# Designing a minibinder for a CHY-type domain-containing protein

The target is a CHY-type domain-containing protein from Debaryomycetaceae.

Target sequence: MTKSEFQIQKISPNISLIGQLVDNHTRCTHYHTKLDIIAIKFKCCNNYYPCFKCHQESTNHEPDRFDKNDNTTKAVLCGNCVNELTVTEYLNCGYTCTYCGGQFNPGCSLHYEIYFNN

Starting binder: SRAAMAALRRFLFEELLRRFRRLGGLSRRAVRRVVREMKREAIRKFGPQFSRAQLEDLTDAEAFLAKRRWRKENQ

Predicted complex (target, then binder):
Amino acid sequence: MTKSEFQIQKISPNISLIGQLVDNHTRCTHYHTKLDIIAIKFKCCNNYYPCFKCHQESTNHEPDRFDKNDNTTKAVLCGNCVNELTVTEYLNCGYTCTYCGGQFNPGCSLHYEIYFNN
Amino acid sequence: SRAAMAALRRFLFEELLRRFRRLGGLSRRAVRRVVREMKREAIRKFGPQFSRAQLEDLTDAEAFLAKRRWRKENQ
């Protein structure tokens, strides 16, 4: 087994963040602009990853995602304040954390089909 | 433009899926090689219109979707 380049951060007892993390605000080696402050929970393993590339590199299973209309499952983590949003809360937030006002990267919308099941 | 972006994404998806189908199975090494080759071709063909960073990111994203489509076809 080759050495791993990914890290595991335990944000709270119920929140684990896994990836090639570069700070404590969910930025990773793939996406690390000021606005890259979210992580996504994947349904297949119920862990948070900064991006789909981090999931691909740290797992040996097929990705599965929560439904885009899921309004009950917390599946998006804000890296500024560590509050969780449901999928629908995130998709409707206008790229602004509803808890802390932190600005999210609008460019993430290009990847919504990857992160959320239609 | 939005139309140019959509056309590029469709081109990348279709070409990546075609190349994945030729592999007969999707090992991590083979996928990585195909994606790397596609990035180089995309930069060569579309570099004046899109930044290198945009083309690499779009190729990675469309590769993810094309792999998913391939796996559904081979269930």

Every structure and binding effect described here is a computational prediction, not a measurement.

## Step 1: R68Y

Problem: Is the R68Y variant predicted to bind better than the working design (the best so far, here the starting binder)?

Solution: No, it is predicted to be far worse and is dropped. Binder R68, in helix 3, lies against target R65 despite their like charges. Tyrosine removes that repulsion, yet the variant has no reliable placement on the target. Arginine's reach and flexibility may matter more than the repulsion.

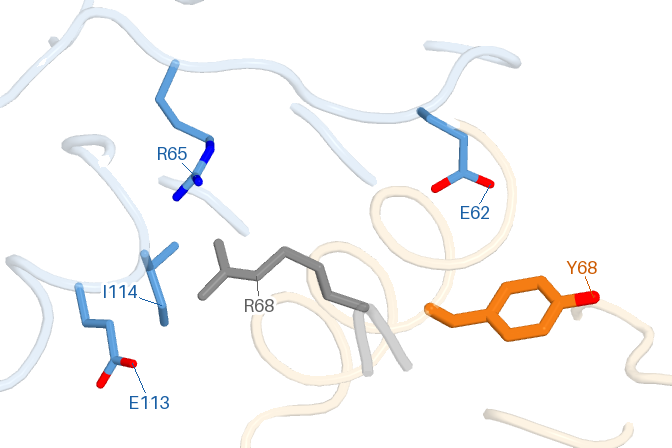
R68Y overlaid on the earlier pose near target E62, R65, E113 and I114, with the old side chain gray, the new one orange and target residues blue. Only one of the repeated predictions is pictured each time, with dashes for its possible hydrogen bonds; some don't hold up in repeat predictions, and the text doesn't count them.

## Step 2: F64T

Problem: Does F64T give better affinity than the working design has?

Solution: No, predicted affinity is much poorer, so F64 stays. This helix 3 residue rests on target F52, Q56, P63 and I114, a mostly nonpolar patch. With threonine, no dependable pose emerges, perhaps because its hydroxyl is poorly accommodated there.

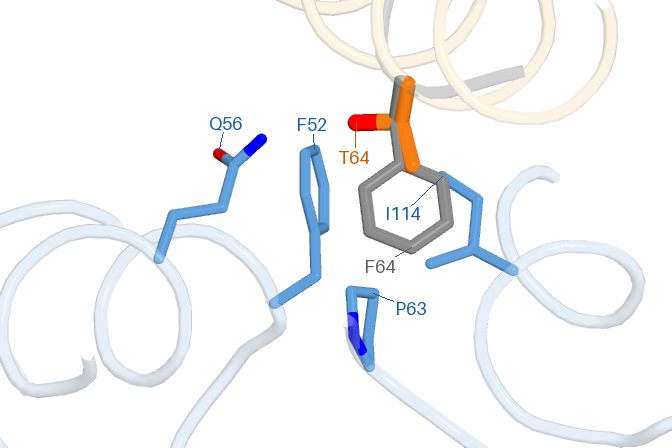
F64T overlaid on the earlier pose, with target F52, Q56, P63 and I114.

## Step 3: F64M

Problem: Is the F64M variant likely to gain or lose affinity?

Solution: Likely neither, and the working design is unchanged. Methionine keeps contact with target P63 and I114 while giving up F52 and Q56. A flexible, nonpolar chain apparently serves about as well as the ring.

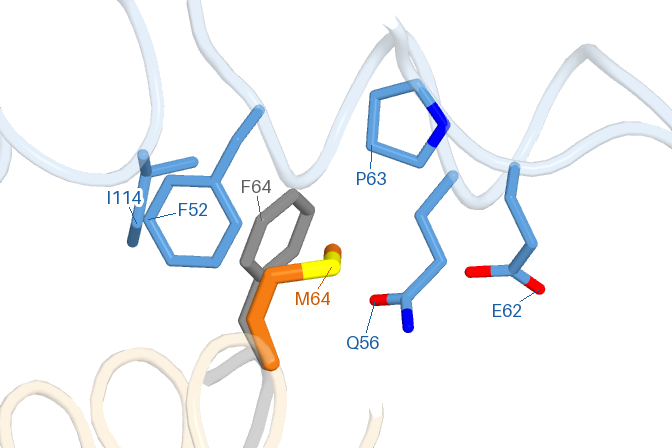
F64M with target F52, Q56, E62, P63 and I114.

## Step 4: D60F

Problem: Is binding preserved in the D60F variant?

Solution: No, predicted binding is greatly reduced, and D60 stays. This helix 3 aspartate sits against target F52 and K53, forming a salt bridge with the lysine. Phenylalanine adds bulk and cannot pair with that charge, which may explain why its pose is uncertain.

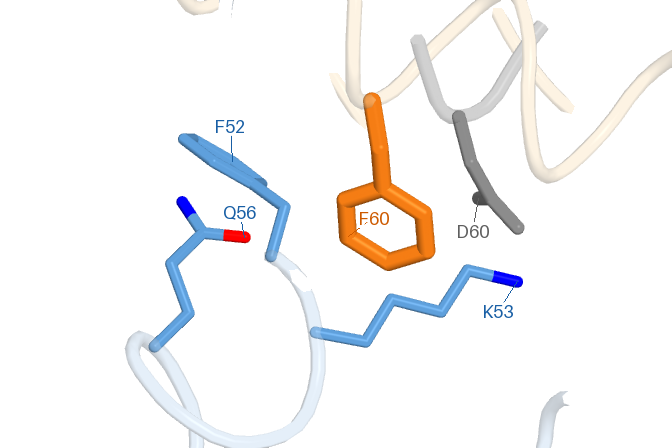
D60F with target F52, K53 and Q56.

## Step 5: A61R and R71S

Problem: Is A61R with R71S a gain or a loss for binding?

Solution: A predicted loss, so neither is kept. In helix 3, binder A61 only grazes target F52, H111 and I114, while R71 lies against target E62 and forms a salt bridge with it. The variant cannot be placed reliably. Crowding at 61 or the missing charge at 71 could be responsible.

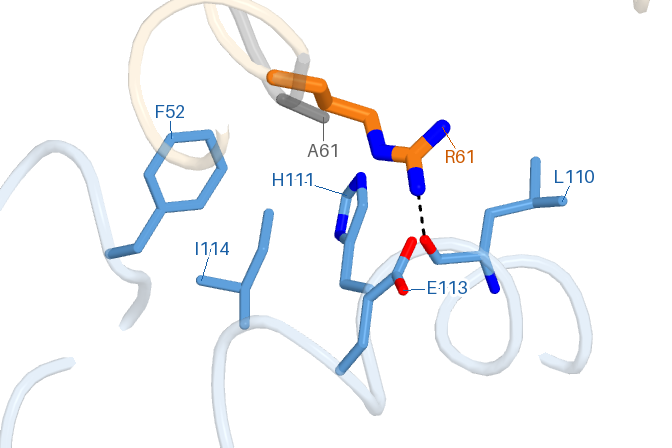
A61R with target F52, L110, H111, E113 and I114.

## Step 6: F64V

Problem: Is the F64V variant predicted to be the better binder?

Solution: Yes, it is predicted to be far better and becomes the working design. Valine touches target F52 and I114, a smaller footprint than phenylalanine's. Meanwhile binder K67 gains a salt bridge to target E62, and binder R68 a hydrogen bond to the target backbone at I114. The compact side chain may let helix 3 settle more favorably. Threonine is similar in shape, so its poor showing points to a need for nonpolar character.

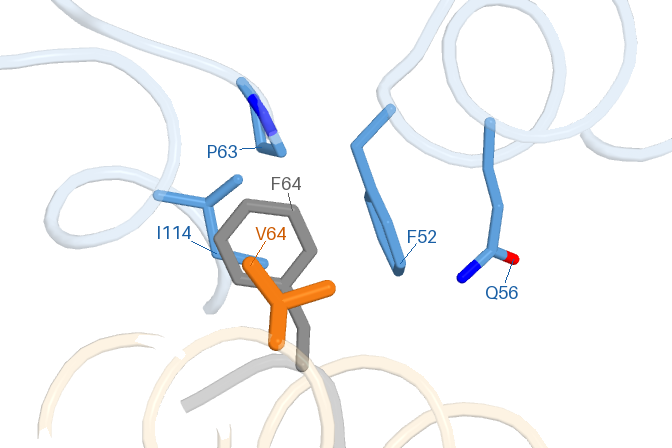
F64V with target F52, Q56, P63 and I114.

## Step 7: R68Y

Problem: With V64 in place, does R68Y improve affinity?

Solution: No, predicted affinity is much poorer, and R68 stays. Besides lying against target R65, it now donates hydrogen bonds to the backbone of target E113 and I114. Tyrosine probably cannot reproduce these, and the variant finds no convincing pose.

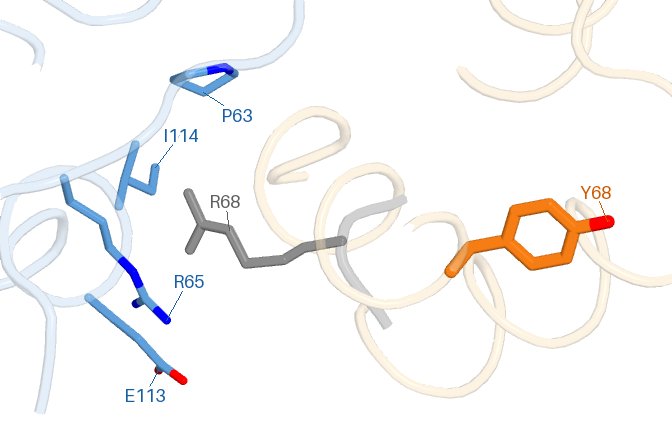
R68Y overlaid on the earlier pose, with target P63, R65, E113 and I114.

## Step 8: D57N

Problem: Is the D57N variant likely to gain or lose affinity?

Solution: It is predicted to lose a great deal and is set aside. Binder D57, in helix 3, rests on target Y31, hydrogen-bonds to Y31 and H111, and forms a salt bridge with K53. Asparagine is nearly the same size but neutral, and it leaves the pose unresolved. This suggests that the charged carboxylate itself is needed.

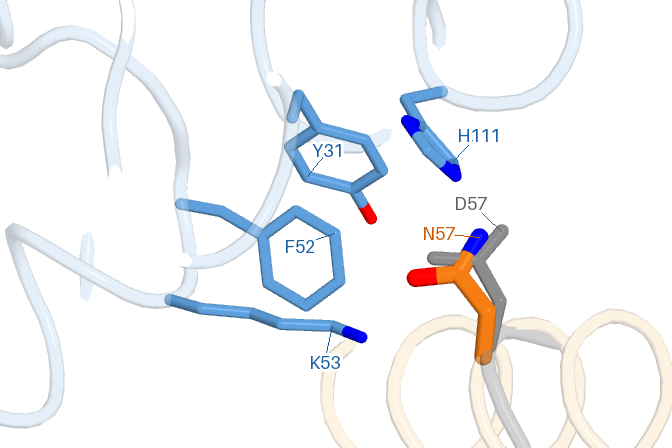
D57N overlaid on the earlier pose, with target Y31, F52, K53 and H111.

## Step 9: R9L and D60E

Problem: Is binding preserved with R9L and D60E?

Solution: No, it is predicted to fall sharply, with no trustworthy pose, and both are dropped. Binder R9, in helix 1, hydrogen-bonds to the backbone of target L110, which leucine's side chain cannot do. Glutamate at 60 keeps the charge that pairs with target K53 but extends it farther. Either change could be the cause.

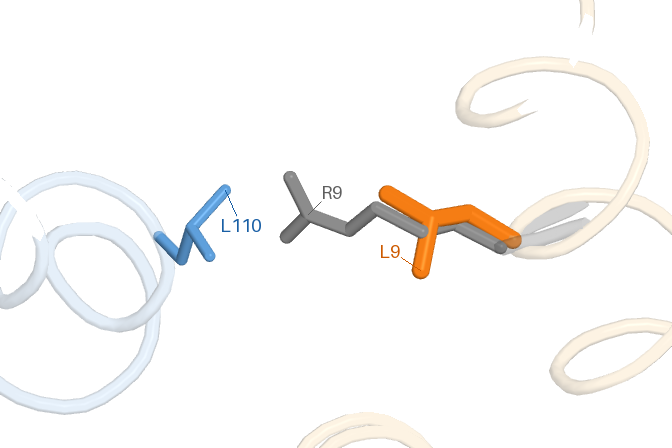
R9L overlaid on the earlier pose, with target L110.

## Step 10: A61K and K67L

Problem: Would you call A61K with K67L a gain or a loss?

Solution: A large predicted loss, so the working design stands. Binder A61 now rests on target F52, where lysine may be too long and polar. Leucine at 67, also in helix 3, cannot keep the salt bridge to target E62. The variant's placement is uncertain, and the two effects cannot be separated.

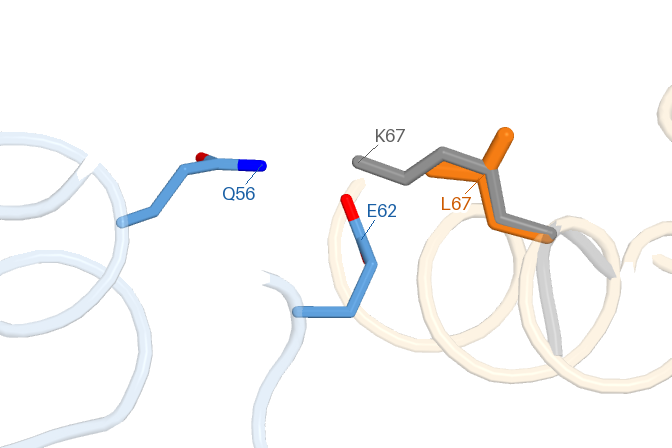
K67L overlaid on the earlier pose, with target Q56 and E62.

## Step 11: D57L and R71N

Problem: Is the variant with D57L and R71N predicted to be the better binder?

Solution: No, it is predicted to be far worse and is discarded. Leucine cannot make D57's polar bonds to target Y31, K53 and H111, and asparagine may be too short to lie against target E62 as R71 does. No reliable pose results. Step 8 makes the lost aspartate a plausible cause, though R71N may contribute.

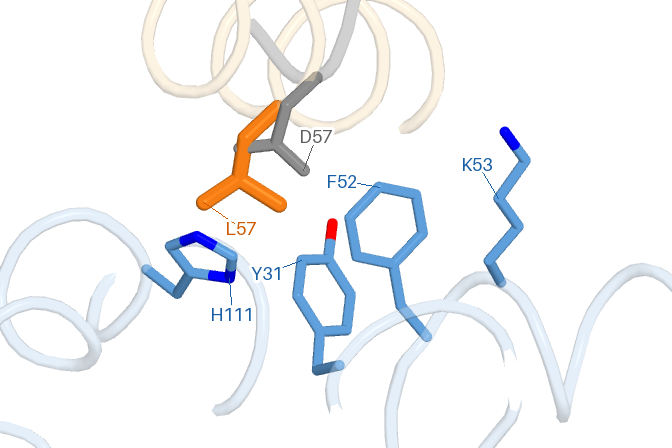
D57L with target Y31, F52, K53 and H111.

## Step 12: D57F and K67R

Problem: Do D57F and K67R give this binder better affinity?

Solution: No, computed affinity is much poorer, and the pair is not kept. Arginine retains the positive charge facing target E62, but phenylalanine puts an uncharged ring among target Y31, K53 and H111. The unresolved pose fits the other D57 replacements and says little about K67R alone.

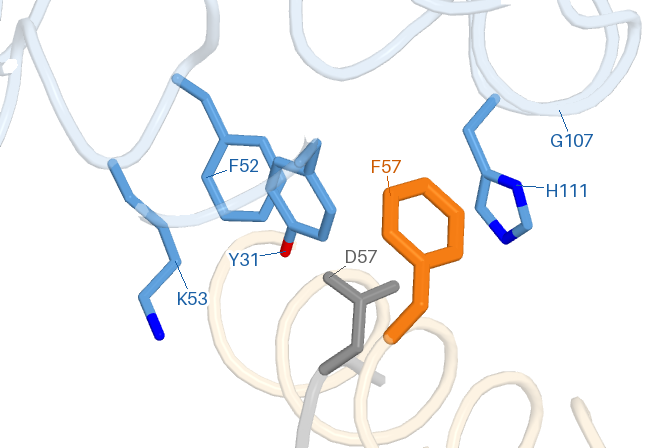
D57F with target Y31, F52, K53, G107 and H111.

## Step 13: L65Y and R68W

Problem: Is the variant with L65Y and R68W likely to gain or lose affinity?

Solution: It is likely to lose heavily, so both are dropped. Binder Y65, in helix 3, contacts target E113 and I114 as leucine does. W68 lies against target P63, R65 and I114, but arginine's hydrogen bonds to the E113 and I114 backbone disappear, as does binder R9's bond to target L110. Aromatic packing seemingly fails to make up for them, although neither mutation is isolated.

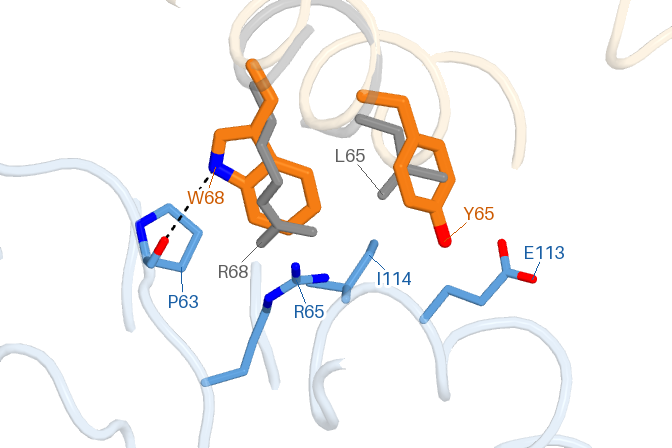
R68W and L65Y with target P63, R65, E113 and I114.

## Step 14: T59I

Problem: Is binding preserved in the T59I variant?

Solution: No, predicted binding is greatly reduced, and T59 stays. This helix 3 residue of the binder has no persistent contact with the target, yet isoleucine leaves the pose in doubt. The contacts do not explain this result.

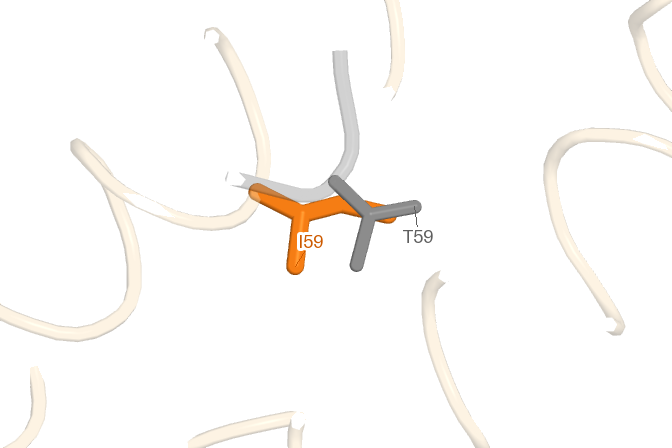
T59I, with no target residue close enough to draw.

## Step 15: E41R and K67R

Problem: Is E41R with K67R a gain or a loss for binding?

Solution: A predicted gain, and both enter the working design. Binder position 41, in helix 2, makes no lasting target contact before or after. R67 keeps the salt bridge to target E62, packs against that residue and adds a hydrogen bond to target Q56. Arginine's broad guanidinium group plausibly serves both partners, but the charge reversal at 41 may also contribute.

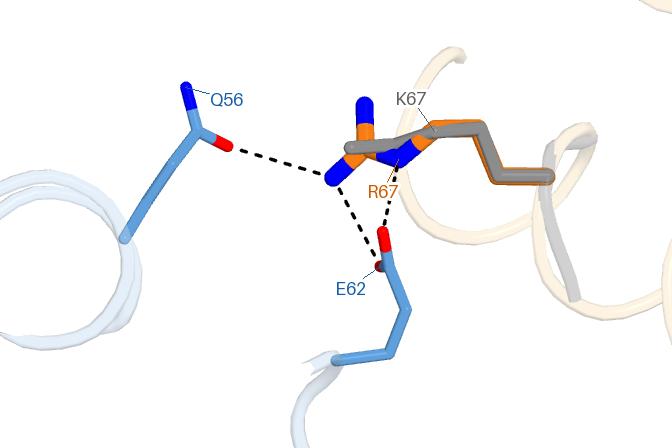
K67R with target Q56 and E62.

## Step 16: R68Y

Problem: With R41 and R67 present, is the R68Y variant predicted to be the better binder?

Solution: No, it is predicted to be far worse, so R68 remains. The arginine still lies against target R65 and bonds to the E113 and I114 backbone, whereas the tyrosine variant has no dependable pose. The recent mutations do not appear to make R68 dispensable.

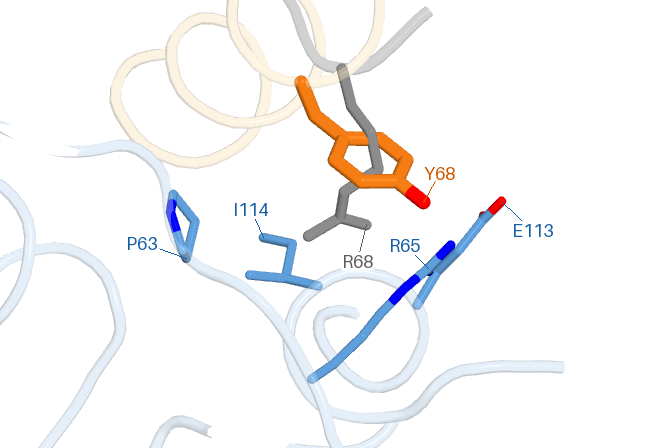
R68Y overlaid on the earlier pose, with target P63, R65, E113 and I114.

## Step 17: F11W and R68Y

Problem: Do F11W and R68Y together improve affinity?

Solution: No, predicted affinity is much poorer, and neither is adopted. Binder F11, in helix 1, has no regular target contact, while R68Y again removes the arginine that bonds to the target backbone. The pose is uncertain, as with R68Y alone, so tryptophan offers no evident rescue.

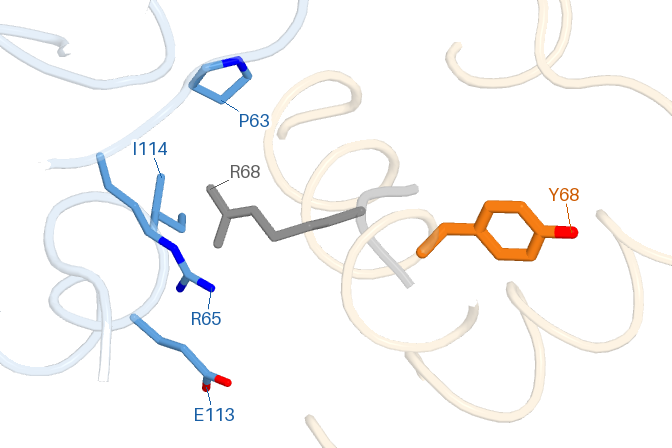
R68Y from this pair overlaid on the earlier pose, with target P63, R65, E113 and I114.

## Step 18: Q54E

Problem: Is the Q54E variant likely to gain or lose affinity?

Solution: Likely neither; affinity probably holds, and the working design keeps Q54. Neither glutamine nor glutamate at this helix 3 position engages the target consistently, which may be why the added charge matters little.

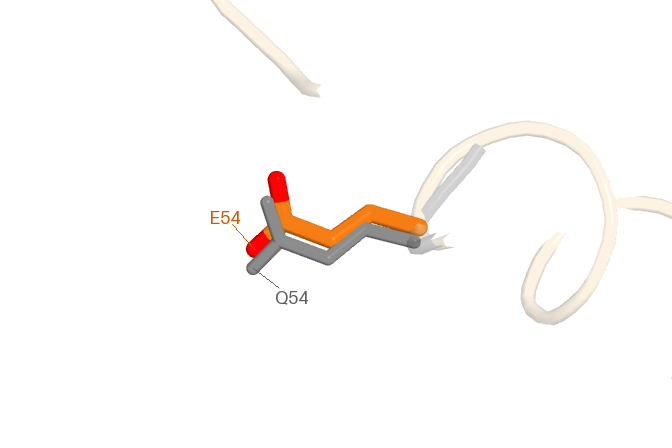
Q54E, with no target residue close enough to draw.

## Step 19: R71M

Problem: Is binding preserved in the R71M variant?

Solution: No, predicted binding is reduced, and R71 stays. Arginine lies against target E62, which methionine only brushes. Binder V64 also loses the contact it now has with target P63, and R67 its hydrogen bond to target Q56. A long, positive side chain may help hold this end of helix 3 in place.

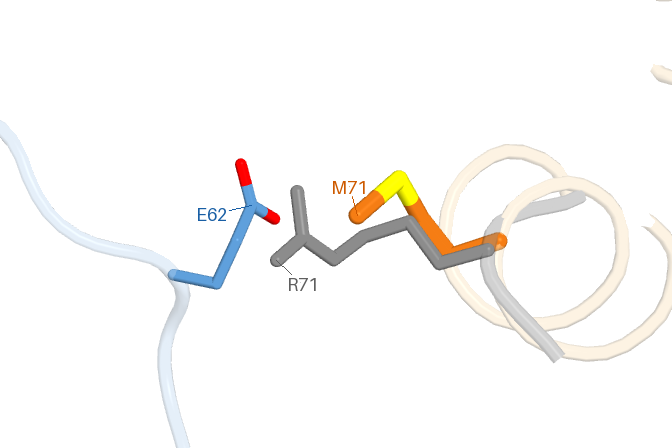
R71M with target E62.

## The resulting design

The best design carries E41R, F64V and K67R and is predicted to bind far better than the starting binder, with a confidently modelled interface.

Final binder: SRAAMAALRRFLFEELLRRFRRLGGLSRRAVRRVVREMKRRAIRKFGPQFSRAQLEDLTDAEAVLARRRWRKENQ

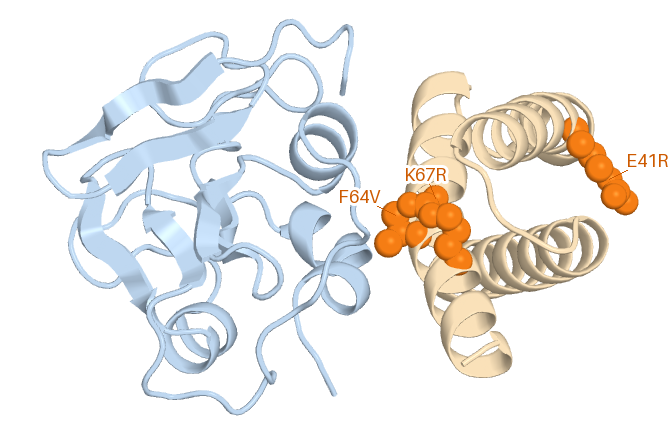
The final complex, with the target pale blue, the binder pale orange and side chains that differ from the start as orange spheres.

## What this target wants from a binder

The predictions favor an interface carried mainly by binder helix 3. Position 64 does best with compact, nonpolar valine against target F52, P63 and I114. Beside it, A61 rests on target F52 and L65 on target E113 and I114, though neither is varied alone.

Around this patch, the predictions favor aspartate at 57, facing target Y31, K53 and H111, and at 60, facing K53. They favor arginine at 67 and 71 toward target E62, and at 68 toward the E113 and I114 backbone, despite nearby target R65. From the other helices, binder R9 and R28 bond to the backbone of target L110 and Q56, respectively.

The changes to avoid, according to the predictions, are neutral residues at 57, phenylalanine at 60, threonine at 64, aromatic rings at 68, loss of arginine at 71 and, for reasons the contacts do not reveal, isoleucine at 59. Long, basic residues at 61 also look risky, although they appear only alongside other mutations.